A binder for this site on the DUF1858 domain-containing protein from Phyllobacteriaceae faced a mixed chemical problem. The site combined a helix, where hydrophobic side chains lay among charged ones, with an extended, largely polar N-terminal segment.

Target sequence: MKQRSSINPDMVVDEIMRKWPATVAVVLRHKMLCVGCPIGTFHTVTEACREHRVDEGDFLIELELTIRGER

Starting binder, a 123-residue nanobody: EVQLVESGGGLVQPGGSLRLSCAASGFNIADVNQIGWVRRAPGKGEELVARLPLKSGITYYADSVKGRFTISADISKNTAYLQMNSLRVEDTAVYYCARYEYIPSEKEVEIIWGQGTLVTVSS

All structures and effects described here were computed, so they are plausible predictions that no experiment has checked. Residues are numbered sequentially along each chain, without an antibody numbering scheme. Each variant was built from and compared with the parent, meaning the best design up to that point.

## Variant 1: N33V

Binder N33, in CDR1, rested against I61 on the target helix. The predicted effect of N33V was to reduce binding, so the parent was kept. The variant could not be placed reliably on the target, which left no contacts to explain the loss.

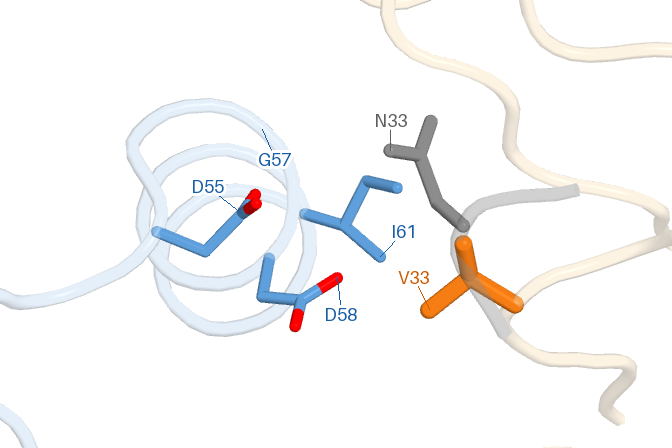
N33V is shown near target D55, D58 and I61, with the old side chain gray, the new one orange and target residues blue. Here and below, any dashes link polar atoms that lie close in one sampled model; the text counts only contacts that most of the models share.

## Variant 2: P53L and S105E

Binder P53, in CDR2, grazed target D58, while S105, in CDR3, had no steady partner. Carrying P53L and S105E, the binder was predicted to bind about like the parent, and neither was kept. Leucine lay more fully against D58, and E105 still found no partner. An added contact did not necessarily bring a benefit.

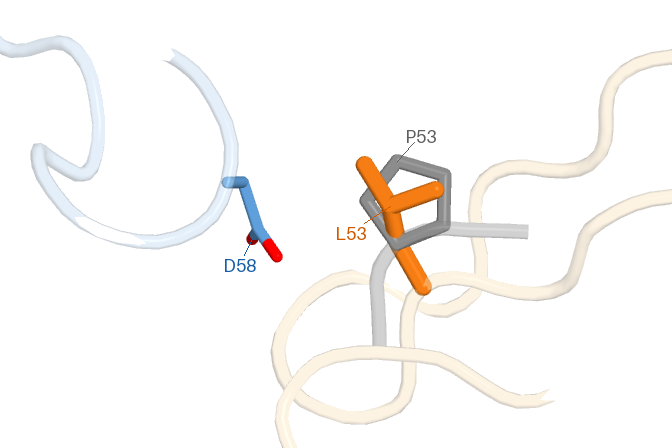
P53L is shown beside target D58.

## Variant 3: N33I and Y102N

Binder N33 touched target I61, and Y102, in CDR3, covered target P9, L60 and I61. After N33I and Y102N, the predicted affinity was far lower, and no dependable complex emerged. Removing a ring from that hydrophobic patch was a plausible cause, but the two substitutions could not be separated.

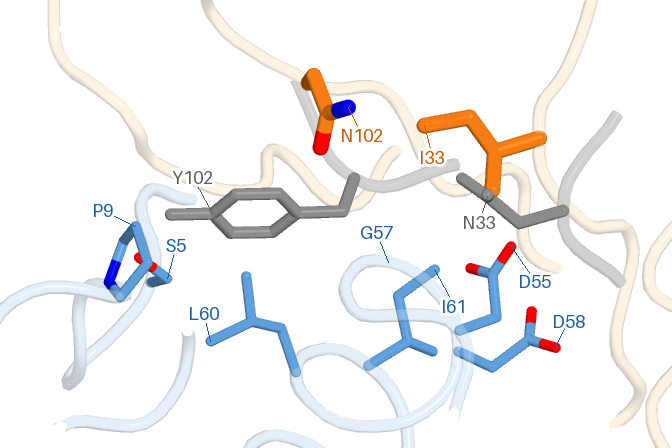
N33I and Y102N are shown with target P9, D58, L60 and I61.

## Variant 4: Y102D

Here only binder Y102 changed, trading the ring over target P9, L60 and I61 for aspartate. In this binder, Y102D greatly reduced predicted binding. No trustworthy arrangement was found, but a short, charged side chain would be expected to cover those residues poorly and to resist giving up its water.

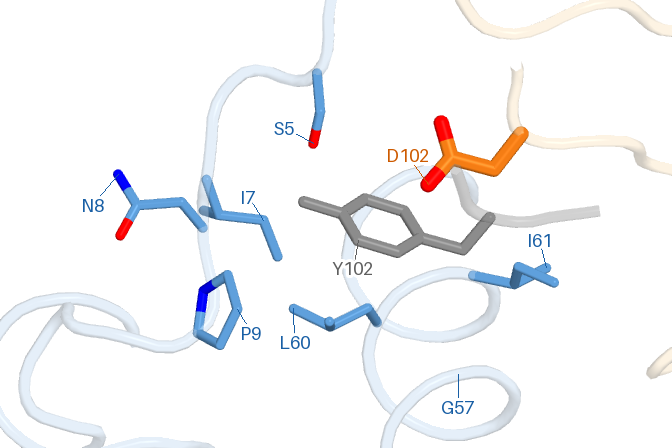
Y102D, laid onto the parent's pose, is shown near target P9, G57, L60 and I61.

## Variant 5: Y102P and E108R

Binder Y102 lay on the hydrophobic patch, while E108, also in CDR3, lay along target K2 and Q3. Together, Y102P and E108R seemed to diminish the computed affinity severely, and the binding geometry was left uncertain. Proline removed the ring and may have distorted the loop, and any separate effect of the charge reversal was unknown.

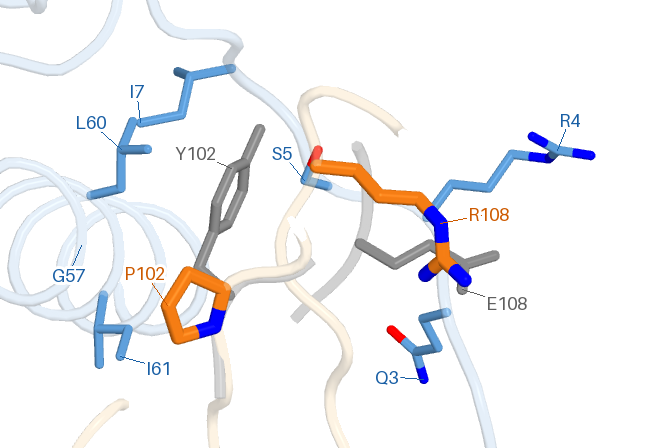
Y102P and E108R are shown with target Q3, R4, L60 and I61.

## Variant 6: I111T

Binder I111, in CDR3, shared a backbone hydrogen bond with target M1. Set against the parent, the I111T variant was predicted to bind tighter, and it became the new parent.

Threonine instead hydrogen-bonded to target R68. Elsewhere, binder R51 gained a salt bridge to target E62, and binder W113 met target K2. A small side chain with a hydroxyl probably suited the neighboring arginine better than pure hydrocarbon did.

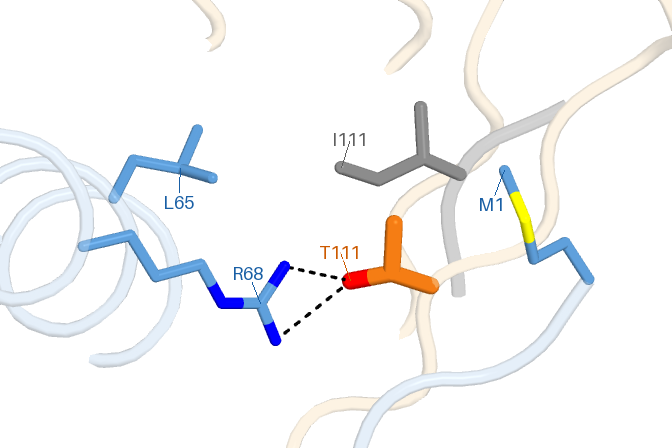
I111T is shown with target M1, L65 and R68.

## Variant 7: E101L and I112L

In CDR3, binder E101 only brushed target I61, and I112 only brushed target M1. The modelled effect of E101L with I112L was to improve binding, and both were carried forward.

L112 settled against target K2, whereas L101 had no steady contact. Binder V109 gained a backbone hydrogen bond with target S5, and W113 a hydrogen bond to target Q3. Binder Y102 exchanged target P9 for E56, and the R51 salt bridge disappeared. Closer pairing with the target's N-terminal strand may have helped, though this variant could not assign credit to either substitution.

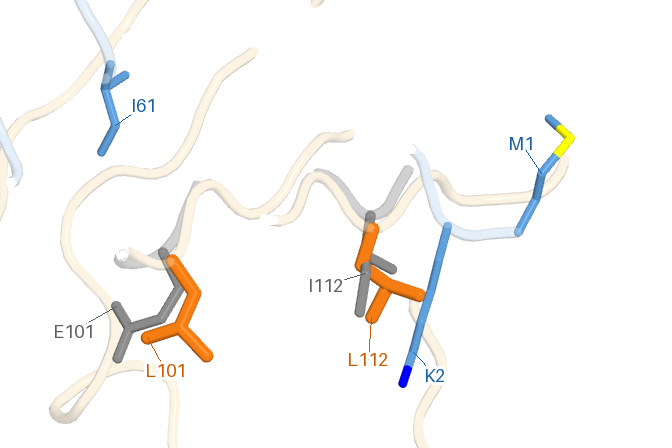
E101L and I112L are shown with target M1, K2 and I61.

## Variant 8: V109H

Binder V109, in CDR3, joined the two parts of the site, its backbone bonded to target S5 and its side chain against target L60 and I61. Carrying V109H, the binder was predicted to bind far worse than the parent.

Histidine reached target Q3, S5, L60, I61 and E64, but the binder shifted, and its K55 lost a salt bridge to target D55. The larger, more polar ring probably fitted only by disturbing the rest of the interface.

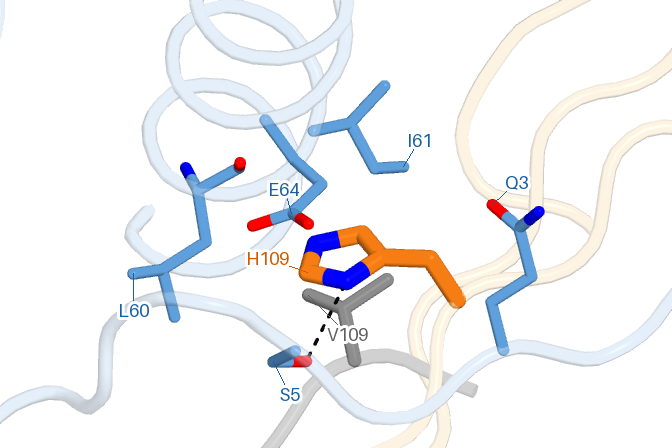
V109H is shown among target Q3, S5, L60, I61 and E64.

## Variant 9: T111V

Binder T111 paired its backbone with target Q3 and hydrogen-bonded to target R68. After T111V, the computed affinity was lower. Valine made neither bond and only skimmed target M1, K2 and R68. Because valine has nearly threonine's shape, with a methyl in place of the hydroxyl, this comparison suggested that the hydroxyl mattered.

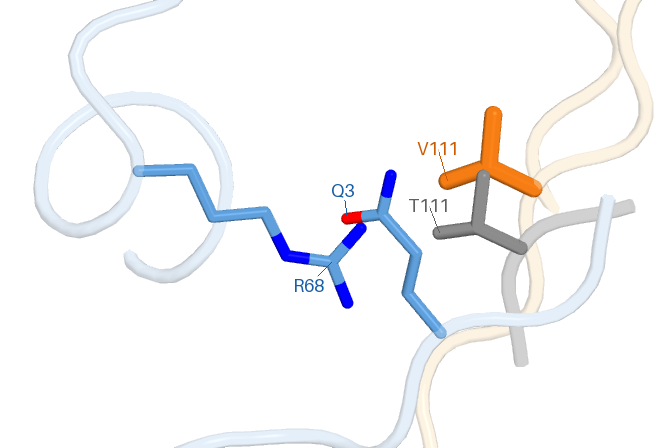
T111V is shown with target Q3 and R68.

## Variant 10: T111I

This substitution returned binder T111, the partner of target Q3 and R68, to its starting identity. In this binder, T111I reduced predicted binding. Isoleucine kept the backbone bond to Q3 and leaned on R68 without hydrogen-bonding to it, which again pointed to the value of the polar contact.

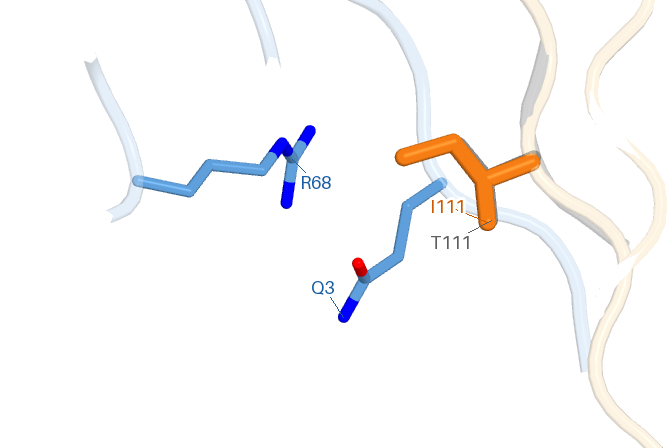
T111I is shown with target Q3 and R68.

## Variant 11: Q34M

Binder Q34, in CDR1, hydrogen-bonded to target D58 and rested on target I61. Q34M seemed to diminish the modelled affinity. Methionine touched both residues but lacked the hydrogen bond. Binder N33 bonded to D58 instead, apparently without making up for the missing amide or for contacts lost at target K2 and S5.

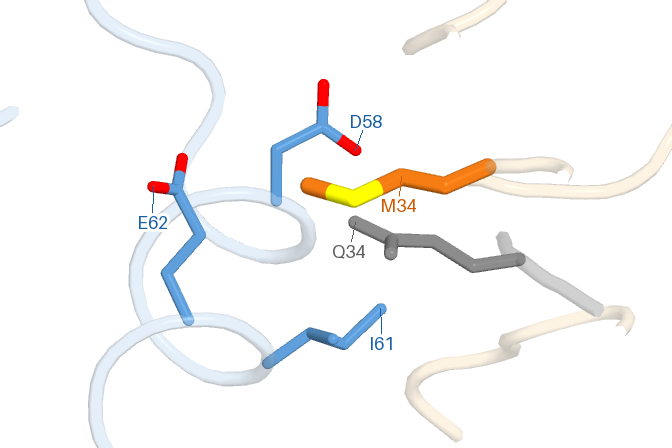
Q34M is shown with target D58, I61 and E62.

## Variant 12: T111Q

Binder T111, bonded to target Q3 and R68, was exchanged for a longer polar residue. Compared with the parent, the T111Q variant was predicted to bind much more weakly. Glutamine made only glancing contact with target R68 and E70, and both bonds were gone. Polarity alone thus seemed insufficient, and the polar group probably had to sit close to the backbone.

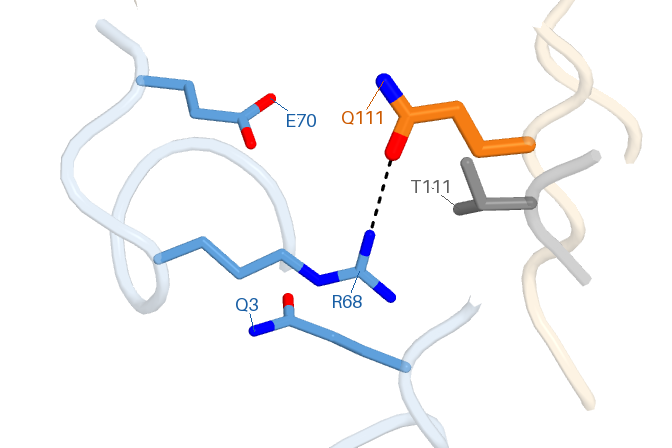
T111Q is shown with target Q3, R68 and E70.

## Variant 13: Y100I

Binder Y100, in CDR3, spanned target I61 and L65, one helical turn apart. The predicted effect of Y100I was to reduce binding sharply. Isoleucine reached only I61, and binder V109 lost its hydrogen bonds to target S5. Although hydrophobic, isoleucine probably lacked the reach and broad face of the ring.

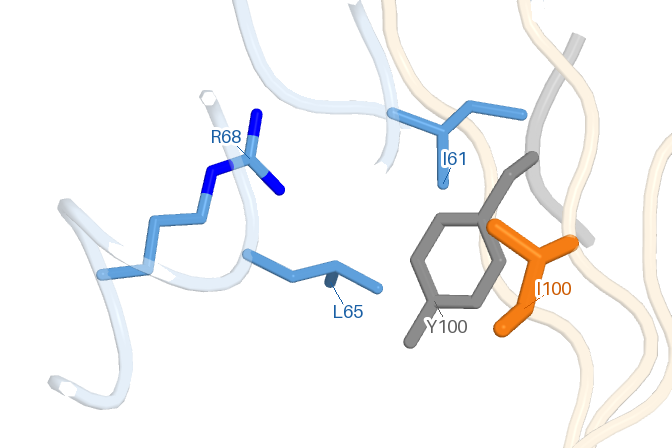
Y100I is shown with target I61, L65 and R68.

## Variant 14: E108T

In the parent, binder E108 lay against target R4 and formed a salt bridge with it. Carrying E108T, the binder was predicted to bind better, and this variant became the parent.

Threonine stayed against R4 and added a hydrogen bond to target S5, while binder W113 lost its bond to target Q3. Exposed salt bridges often contribute little because water competes for both charges, so a short hydrogen bond beside the paired backbones may have been worth more.

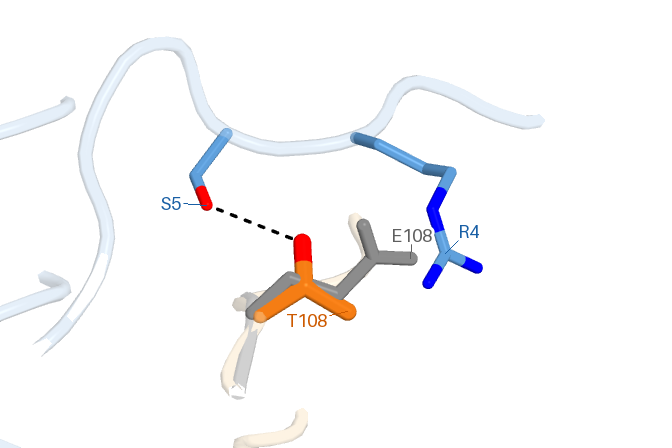
E108T is shown with target R4 and S5.

## Variant 15: L101Q

Binder L101 had no lasting contact with the target. After L101Q, the predicted affinity was lower. Glutamine just grazed target I61, and binder R99 came near the like-charged target K2. Direct contacts explained little here. Leucine may have supported the shape of CDR3, which would also fit its earlier replacement of glutamate.

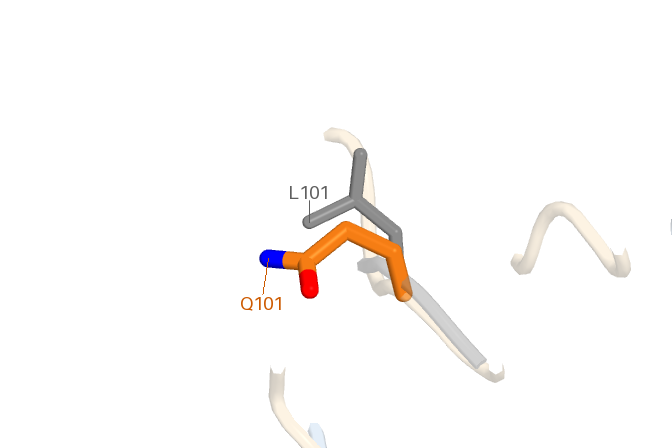
L101Q is shown with no target residue close enough to draw.

## Variant 16: E110Y

Binder E110, in CDR3, lay alongside target K2 in a salt bridge. In this binder, E110Y greatly reduced modelled binding. Tyrosine turned to target R4 and hydrogen-bonded there, while salt bridges from binder E106 to R4 and from binder K55 to target D55 were lost. Unlike the charge at 108, this one appeared important, although the ring's bulk may also have been to blame.

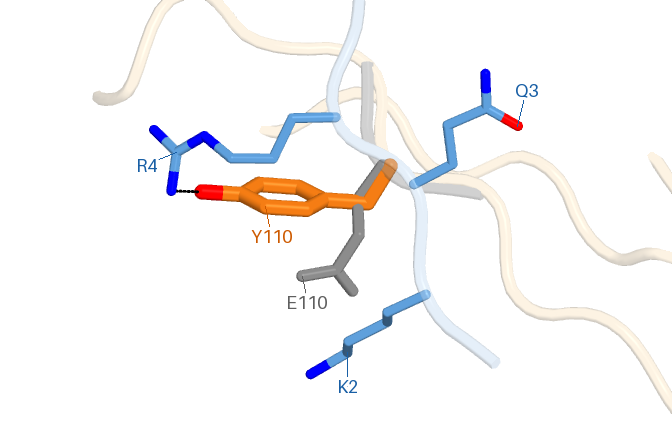
E110Y is shown with target K2, Q3 and R4.

## Variant 17: Q34L

Binder Q34 still bonded to target D58 and touched target I61. Q34L seemed to diminish the predicted affinity. Leucine only skimmed target I61 and L65, and binder N33 again took over the bond to D58. Together with methionine, this suggested that the position needed a hydrogen-bond donor at the acidic edge of the patch.

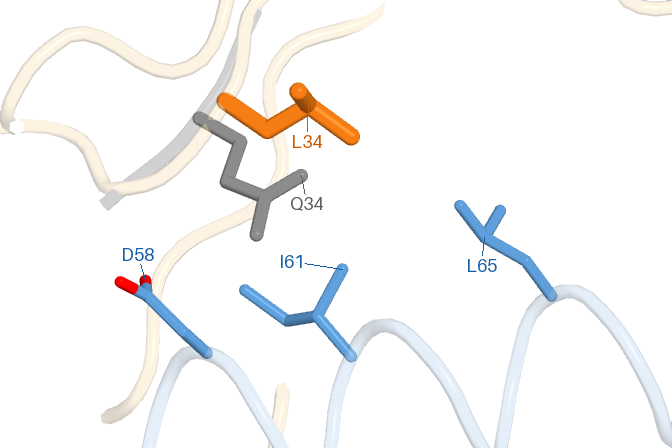
Q34L is shown with target D58, I61 and L65.

## Variant 18: P53R and Y100V

Binder P53 lightly touched target D58, and Y100 covered target I61 and L65. Against the parent, the variant with P53R and Y100V was predicted to bind far more weakly, and it had no reliable placement. Losing the ring was a likely cause, given Y100I, but a contribution from arginine could not be excluded.

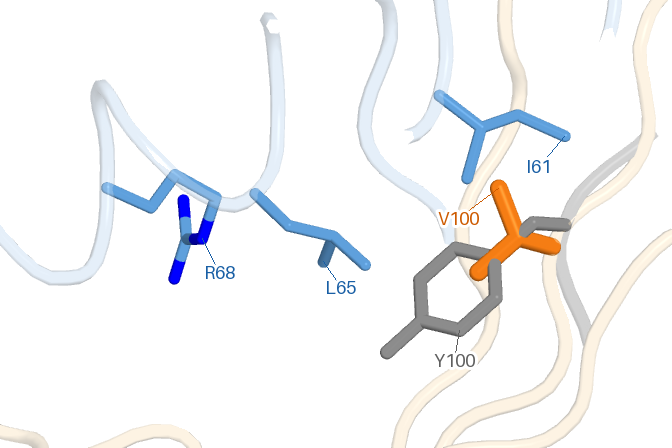
Y100V is shown with target I61, L65 and R68.

## Variant 19: Y102V

Binder Y102 now lay over target E56, G57 and L60 and hydrogen-bonded to E56. The computed effect of Y102V was a large reduction in binding. Valine touched target G57, L60 and I61 but missed E56, and binder T108 lost its contacts with target R4 and S5. Tyrosine's length and hydroxyl probably helped to position the whole loop.

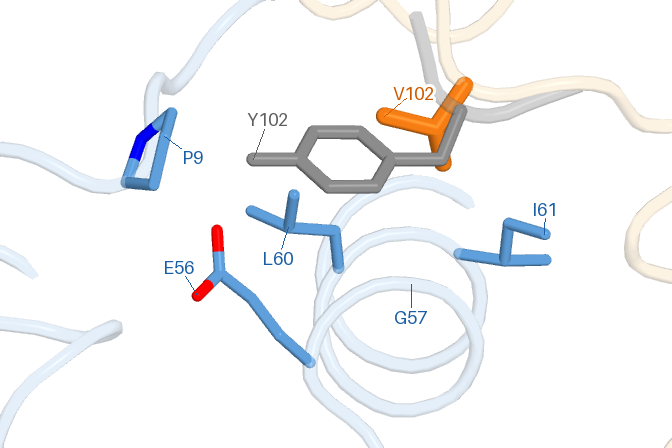
Y102V is shown with target P9, E56, G57, L60 and I61.

## The resulting design

The best design overall was variant 14, which carried E101L, E108T, I111T and I112L. It was predicted to bind far better than the start, with a confidently modelled interface.

Final sequence: EVQLVESGGGLVQPGGSLRLSCAASGFNIADVNQIGWVRRAPGKGEELVARLPLKSGITYYADSVKGRFTISADISKNTAYLQMNSLRVEDTAVYYCARYLYIPSEKTVETLWGQGTLVTVSS

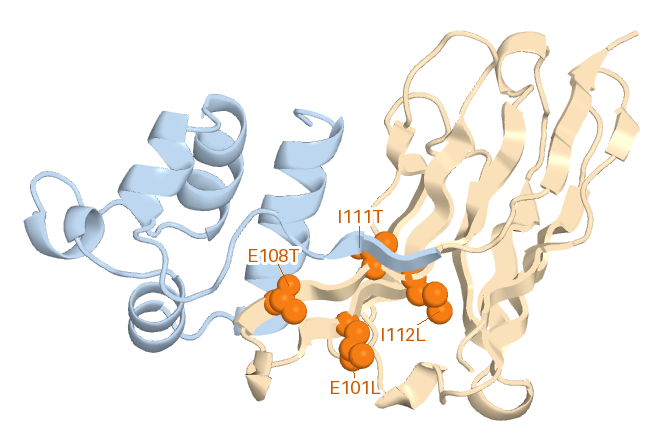
The final complex is shown with the target pale blue, the binder pale orange and the side chains that differ from the start as orange spheres.

The predictions favored a binder whose CDR3 covered the target helix while pairing with the N-terminal strand. On the helix, they preferred binder Y100 across target I61 and L65, Y102 over target E56 to L60, and a compact V109 against target L60 and I61. In CDR1, they favored keeping N33, along with Q34 as a hydrogen-bond donor to target D58.

Along the strand, they preferred small hydroxyl side chains at binder 108 and 111, bonding to target S5 and R68, and an acidic residue at 110 facing target K2. Leucine was favored at binder 101 despite having no steady contact, while L112 was never tested alone.

The changes they disfavored were shrinking either tyrosine, placing a bulky ring at 109 or 110, lengthening the side chain at 111, and replacing the polar groups at 34 or 111 with hydrophobic ones.